# Side-chain swaps in a nanobody against RPAP3

The target is RNA polymerase II-associated protein 3 (RPAP3).

Target sequence: GPHMAQFATTVLPPIPANSFQLESDFRQLKSSPDMLYQYLKQIEPSLYPKLFQKNLDPDVFNQIVKILHDFYIEKEKPLLIFEILQRLSELKRFDMAVMFMSETEKKIARALFNHIDKSGLKDSSVEELKKRYGG

Starting nanobody, numbered sequentially along the chain: QVQLVESGGGLVQAGGSLRLSCAASGFTDGGGFMAWYRQAPGKEREWVAAISSNVSRRKYADSVKGRFTISRDNAKNTVYLQMNSLKPEDTAVYYCYVYKFDDYWGQGTQVTVSA

Structure prediction before any mutation:
């Protein structure tokens, strides 16, 4: 379809090489949550330390958490959600990112941990990680 | 050669106001997120307020919420702390903090609030 259908068929950006590219892609995809989920899914959790080694934008951090809630709960294994949350918590600026979380954003994180608990992942590391996200 | 220079401290009576400034130099592409900490004699340094690099997020310690306002001017790489309704318990050395790739601290500016 012509016109506005091009917006709906925007090409998925490739896996970012660095945090600058990731932040740019997040801005581009901000109004398209489905595309942001597809974009984020391209990134193996093991790549997060390299991508964010020098910077973690609190808005990007919270967009990732929201995509985990809105899309991964329904579509992905709980272990993948846990792994992503764990990798985020290992970043140098994680504590500052959590400091900037609103109460609404903290509720979203708690919902993610409740989902992981219900999946039967019975591990003290889950409880420790939940505390790192504000409880 | 990153340098953080605080100014605006001084002596003020309870109920008064002060505005602290911290000019950050030596950053090639603007500063990262910025914060203010304070340390009273014999106490641990405590966080006061923080502001994100794109200014979309601001946070305050409960003890200063409603009285202090953090702001920044990214063109000048400068962070400000407007302190209103000052109390004697606000007496401390106030430290500027900037994060961009590394942690950077200023040398501090004294704020003394007399009864």
């Amino acid at each position: 379809g012509p016109h506005m259908a091009q917006f709906a068929t925007t090409v998925l950006p490739p896996i970012p090489a660095n945090s600058f590219q990731l932040e740019s892609d997040f801005r581009q995809l901000k109004s398209s949550p489905d595309m942001l989920y597809q974009y984020l899914k391209q990134i193996e959790p093991s790549l997060y330390p390299k991508l964010f080694q020098k910077n973690l934008d609190p808005d990007v951090f919270n967009q990732i958490v929201k995509i985990l809630h809105d899309f991964y709960i329904e579509k992905e294994k709980p272990l993948l959600i846990f792994e992503i949350l764990q990798r985020l918590s290992e970043l140098k600026r994680f504590d500052m990112a959590v400091m900037f979380m609103s109460e609404t954003e903290k509720k979203i994180a708690r919902a993610l941990f409740n989902h992981i608990d219900k999946s039967g992942l019975k591990d003290s590391s889950v409880e420790e990680l939940k505390k790192r996200y504000g409880g | 050669q990153v340098q953080l220079v605080e100014s605006g401290g001084g002596l003020v009576q309870a109920g008064g106001s002060l505005r602290l400034s911290c000019a950050a130099s030596g950053f090639t592409d603007g500063g990262g997120f910025m914060a203010w900490y304070r340390q009273a004699p014999g106490k641990e340094r405590e966080w006061v307020a923080a502001i994100s690099s794109n200014v979309s997020r601001r946070k305050y310690a409960d003890s200063v919420k409603g009285r202090f306002t953090i702001s920044r001017d990214n063109a000048k790489n400068t962070v400000y702390l407007q302190m209103n309704s000052l109390k004697p318990e606000d007496t401390a050395v106030y430290y500027c903090y900037v994060y961009k790739f590394d942690d950077y601290w200023g040398q501090g500016t004294q704020v003394t609030v007399s009864a």

All structures and binding effects described here are computed predictions, not measurements.

## 1. R57F

R57F is predicted to weaken binding relative to the starting design, our first reference. In CDR2, Arg57 forms salt bridges with the target's Asp59 and Glu105, hydrogen-bonds to the backbone of its Phe100 and rests against that residue. The variant cannot be placed reliably, probably because phenylalanine offers neither charge nor a side-chain hydrogen-bond donor.

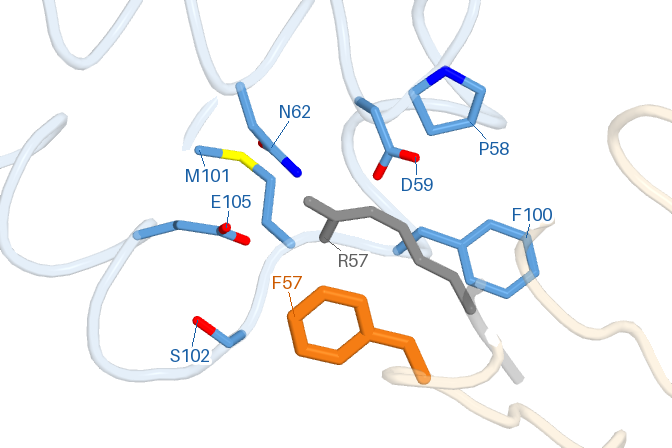
R57F near target Asp59, Phe100 and Glu105, with the old side chain gray, the new one orange and target residues blue. Throughout, dashed lines are the polar contacts of just the one model drawn; a bond that most other predictions lack is treated as absent in the text.

## 2. A50F/I51L

A50F/I51L scores below the reference. In CDR2, Ala50 sits against the target's Phe100, while Ile51 only grazes it. The variant's position on the target is uncertain; a ring replacing a methyl group may crowd the site, although the swaps are not separated.

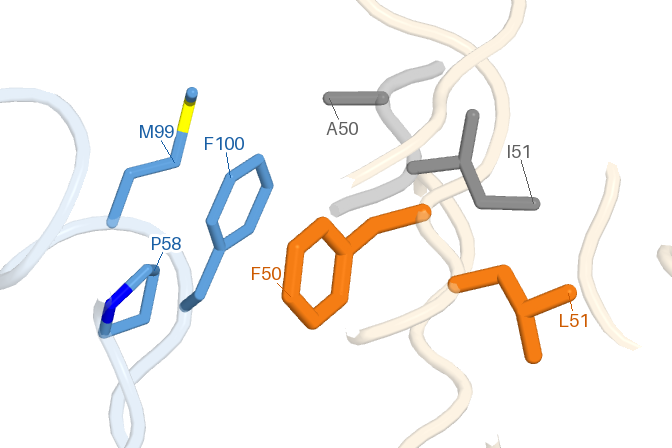
A50F/I51L beside target Pro58, Met99 and Phe100.

## 3. F33V/S52T/S56R/Y99F

With F33V/S52T/S56R/Y99F, the modelled interaction gets stronger, and this becomes the reference. CDR1's Val33 keeps the contact with target Met96 and adds Phe100. In CDR2, Thr52 reaches target Pro58 as well as Phe100, and Arg56 replaces serine's hydrogen bond to target Asp59 with a salt bridge. CDR3's Phe99 stays against target Arg93 but trades Lys92 for Met96. Better hydrophobic fit and charge pairing could both contribute.

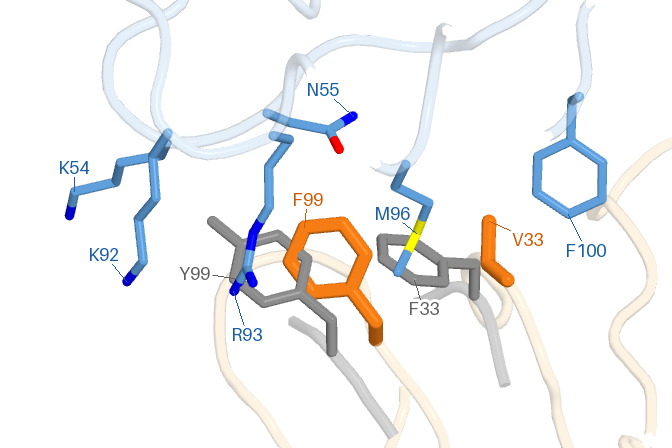
The Y99F and F33V swaps near target Lys92, Arg93, Met96 and Phe100.

## 4. F99P/D103F

F99P/D103F leaves predicted binding about the same, and the reference stays. In CDR3, Pro99 retains the contacts with target Arg93 and Met96 and adds a backbone hydrogen bond to Arg93. Phe103 gives up aspartate's salt bridge to that arginine, but the binder's Asp102 takes it over, perhaps compensating. The bridge from binder Arg56 to target Asp59 is lost.

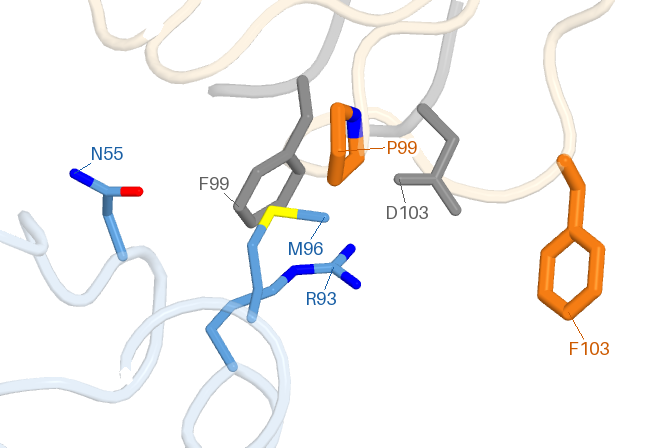
F99P/D103F with target Asn55, Arg93 and Met96.

## 5. G32Y

G32Y is predicted to boost binding and is carried forward. Where CDR1's glycine made no lasting contact, tyrosine lies against the target's Glu23, Asn55 and Asp57 and hydrogen-bonds to Glu23 and Asn55, apparently filling unused polar surface. In CDR2, Thr52 and Ser53 gain hydrogen bonds to target Asp59 as Arg56 loses its bridge there, and Arg57 reaches target Asn62.

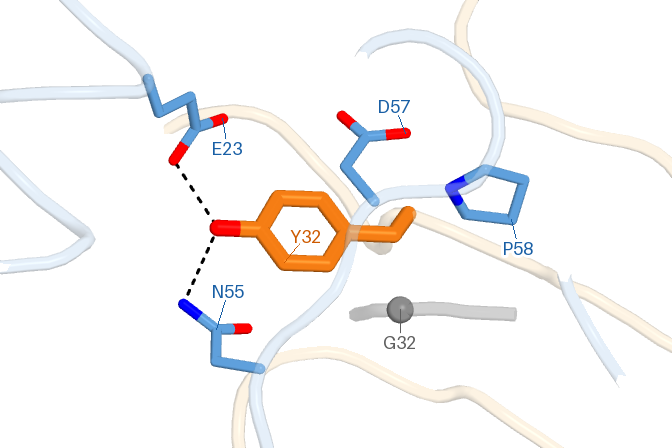
G32Y among target Glu23, Asn55 and Asp57.

## 6. T52I/F99Y/K100N/F101Y

T52I/F99Y/K100N/F101Y scores far below the reference, with no dependable model of the complex. Isoleucine lacks the hydroxyl that binder Thr52 offers target Asp59. In CDR3, hydroxyls are added to Phe99, which touches target Asn55, Arg93 and Met96, and to Phe101, which touches target Phe20 and Asn55; Lys100 had only marginal contacts. No single swap can be blamed.

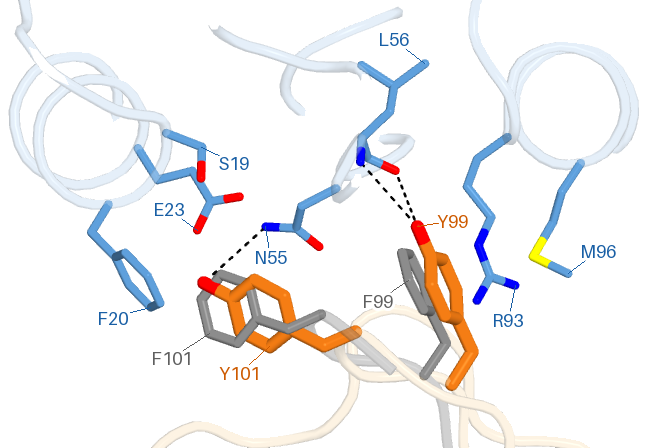
The F99Y and F101Y swaps near target Phe20, Asn55, Arg93 and Met96.

## 7. F101Y/D103Q

F101Y/D103Q is predicted to destabilize the complex greatly. Binder Phe101 rests against target Phe20 and Asn55, where an extra hydroxyl may fit poorly, and glutamine cannot keep the salt bridge from binder Asp103 to target Arg93. Either could matter, but the variant's placement is too uncertain to tell.

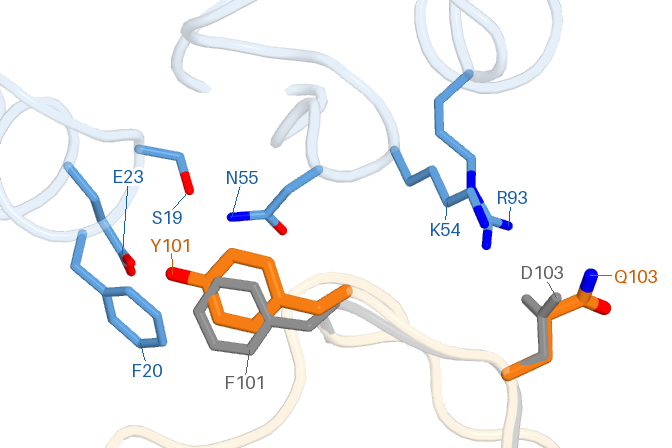
F101Y/D103Q laid onto the earlier design's pose, near target Phe20, Asn55 and Arg93.

## 8. V33I

With V33I, the modelled interaction gets weaker. CDR1's Ile33 still meets target Met96 and Phe100 but loses valine's contact with Pro58. The nanobody shifts: its Phe101 reaches target Lys54, while its Tyr32 leaves target Glu23 and Asp57. The extra carbon may be enough to disturb a close fit.

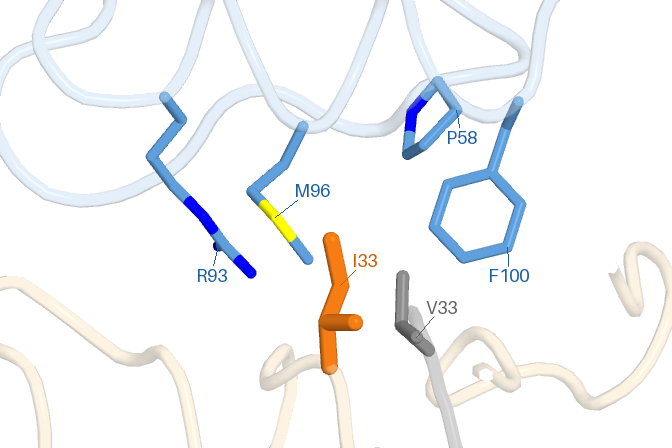
V33I beside target Pro58, Met96 and Phe100.

## 9. Y97D/D103Q

Y97D/D103Q is predicted to diminish binding. In CDR3, Tyr97 hydrogen-bonds to target Arg93 and touches Met96, while Asp103 pairs with Arg93; neither replacement keeps hold of the target. Binder Tyr32 also leaves target Glu23 and Asp57. New links from the binder's Phe101 backbone to target Arg93, and from its Asp102 to target Lys92, seem insufficient compensation.

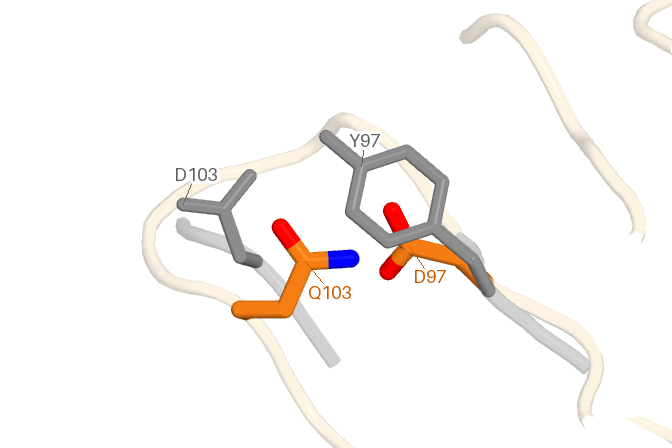
Y97D/D103Q with the old binder laid onto the new pose, and no target residue close enough to draw.

## 10. A50F/I51L

On the present reference, A50F/I51L is predicted to weaken binding severely. Binder Ala50 still sits against target Phe100, with Ile51 at the fringe, and again no trustworthy arrangement emerges. The same result on a different background supports, without proving, a shortage of room at position 50.

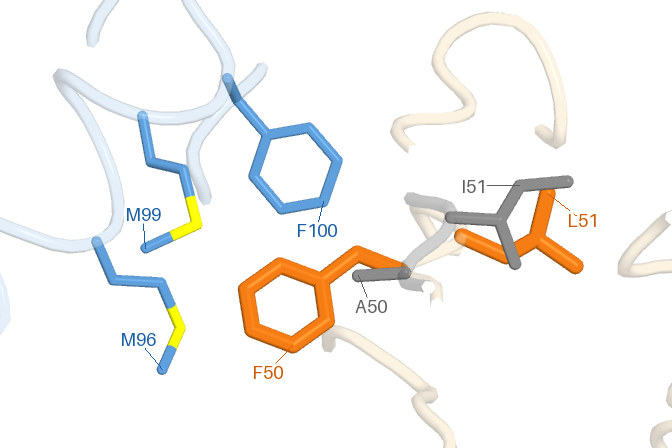
A50F/I51L near target Met96, Met99 and Phe100.

## 11. D29Y/K59G

D29Y/K59G scores far below the reference and cannot be positioned with confidence. CDR1's Asp29 only brushes target Arg27, whereas CDR2's Lys59 lies across target Met99 and Phe100. Glycine removes that hydrocarbon cover and loosens the backbone, a plausible cause, though D29Y may contribute.

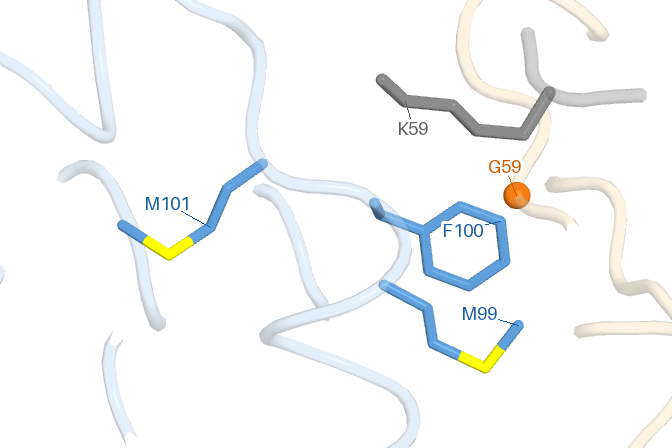
The K59G swap beside target Met99, Phe100 and Met101.

## 12. R57K/F101M

R57K/F101M is predicted to destabilize the complex. Binder Lys57 keeps the bridge to target Glu105 and hydrogen-bonds to the Phe100 backbone, but loses Asp59 and Asn62. Binder Met101 preserves phenylalanine's contacts. The binder's Thr52 also leaves target Pro58, and its Lys59 leaves target Met99. The losses cluster in CDR2, suggesting that lysine cannot span the acids as arginine's broad guanidinium does.

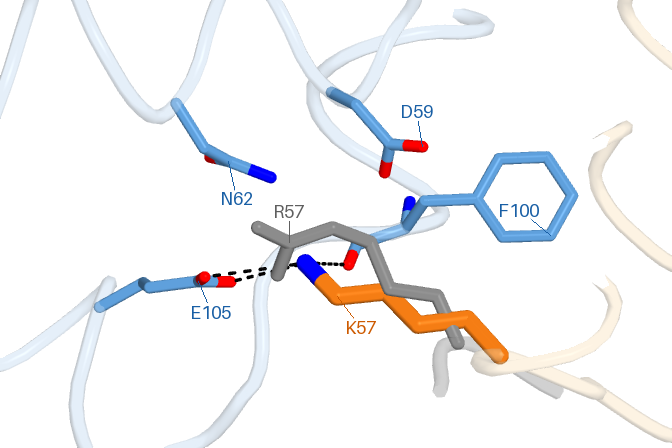
The R57K swap with target Asp59, Asn62, Phe100 and Glu105.

## 13. Y32N

Y32N makes little difference to the modelled interaction, so tyrosine stays. CDR1's Asn32 keeps the hydrogen bond to target Asn55 and the contact with Asp57, while binder Lys100 takes over target Glu23 through a salt bridge. Binder Ser53 and Lys59 lose their links to target Asp59 and Met99, respectively. A polar side chain reaching Asn55 may matter more here than a ring.

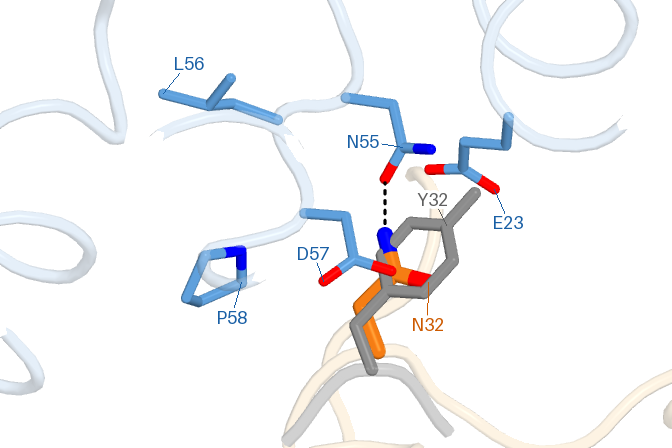
Y32N near target Glu23, Asn55 and Asp57.

## 14. R58K/F101A

R58K/F101A is predicted to strengthen binding, making it the reference. CDR2's Lys58 merely skims target Phe100, where arginine had no lasting contact. In CDR3, Ala101 gives up target Phe20 and Asn55, nestles against Lys54 and uses its backbone to hydrogen-bond with Lys54 and Lys92.

The nanobody shifts, pulling its Tyr32 from target Glu23 and Asp57. Its Gly31 and Lys100 gain backbone hydrogen bonds to target Asn55 and Arg93, respectively, and its Asp103 gains a bridge to target Lys92. Removing the ring may let CDR3 approach more closely, although that swap is not tested alone.

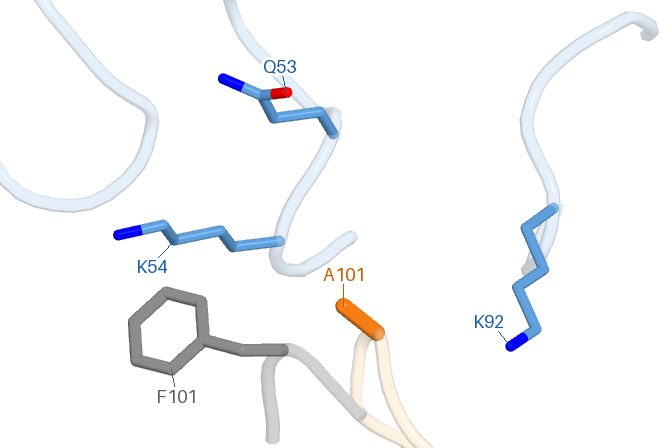
The F101A swap near target Gln53, Lys54 and Lys92, with the old binder laid onto the new pose.

## 15. K100S

K100S scores above the reference and replaces it. CDR3's Ser100 keeps the backbone hydrogen bond to target Arg93. Binder Asp102 adds its own backbone bond to that arginine, and binder Asp29 forms a salt bridge with target Lys54. Dropping a positive charge near these basic target residues probably eases repulsion.

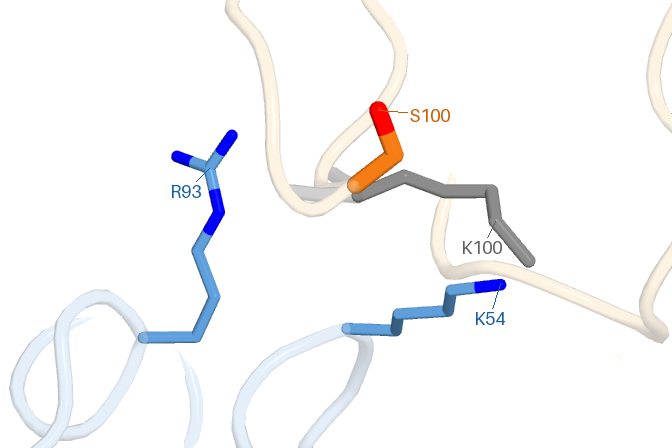
K100S with target Lys54 and Arg93.

## 16. V33T/F99Y

V33T/F99Y is predicted to stabilize the complex and is kept. CDR1's Thr33, close to valine in shape, retains target Met96 and Phe100 but loses Pro58. CDR3's Tyr99 restores the starting residue and touches target Arg93 and Met96, just as phenylalanine does. The contacts do not explain the gain.

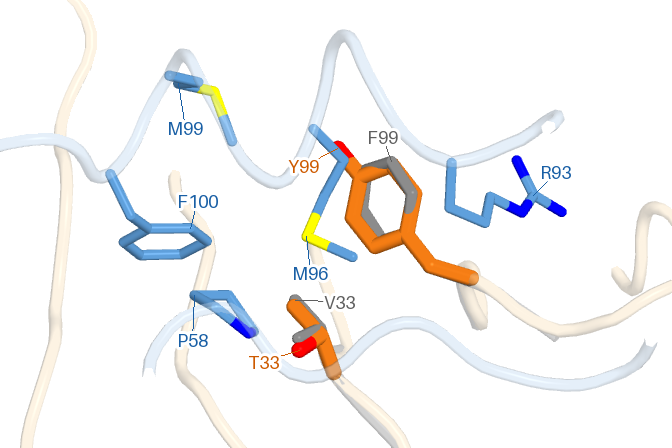
V33T/F99Y near target Pro58, Arg93, Met96 and Phe100.

## 17. D103R

D103R is predicted to diminish binding sharply. CDR3's Asp103 forms salt bridges with target Lys92 and Arg93; arginine holds neither, and binder Asp102 loses its backbone bond to Arg93. The likely reason is that the charge reversal turns attraction into repulsion.

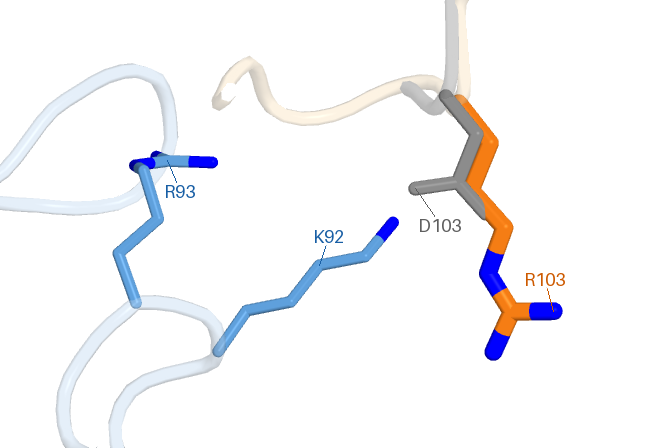
D103R with target Lys92 and Arg93.

## What the predictions favor

The best design is variant 16, which scores far above the start and has a confidently modelled interface. Its net changes are G32Y/F33T/S52T/S56R/R58K/K100S/F101A.

Final sequence: QVQLVESGGGLVQAGGSLRLSCAASGFTDGGYTMAWYRQAPGKEREWVAAITSNVRRKKYADSVKGRFTISRDNAKNTVYLQMNSLKPEDTAVYYCYVYSADDYWGQGTQVTVSA

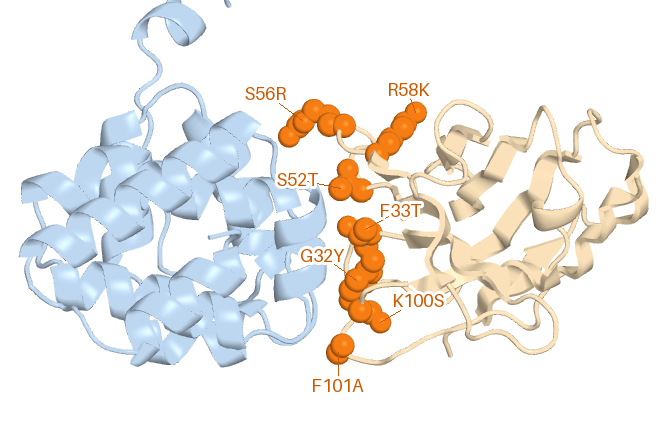
The final complex, with the target pale blue, the binder pale orange and side chains that differ from the start as orange spheres.

On the target's helical patch of Pro58, Met96, Met99 and Phe100, the predictions favor compact binder residues: threonine or valine at 33, alanine at 50 and threonine at 52, flanked by framework Trp47 and the long Lys59. The nearby target acids suit Arg57, which bridges Asp59 and Glu105, with binder Asn54 and Arg56 also engaging Asp59. Binder position 32 does better with tyrosine or asparagine, reaching target Asn55, than with glycine.

The target's basic loop residues, Lys54, Lys92 and Arg93, favor binder aspartates at 29 and 103, tyrosines at 97 and 99, and small, uncharged residues at 100 and 101 whose backbones make hydrogen bonds.

The clearest things to avoid in the binder are replacing Arg57, enlarging Val33 to isoleucine and adding positive charge at 100 or 103. Bulk at 50, glycine at 59, aspartate at 97 and tyrosine at 101 are also suspect, though each is tested only alongside other swaps.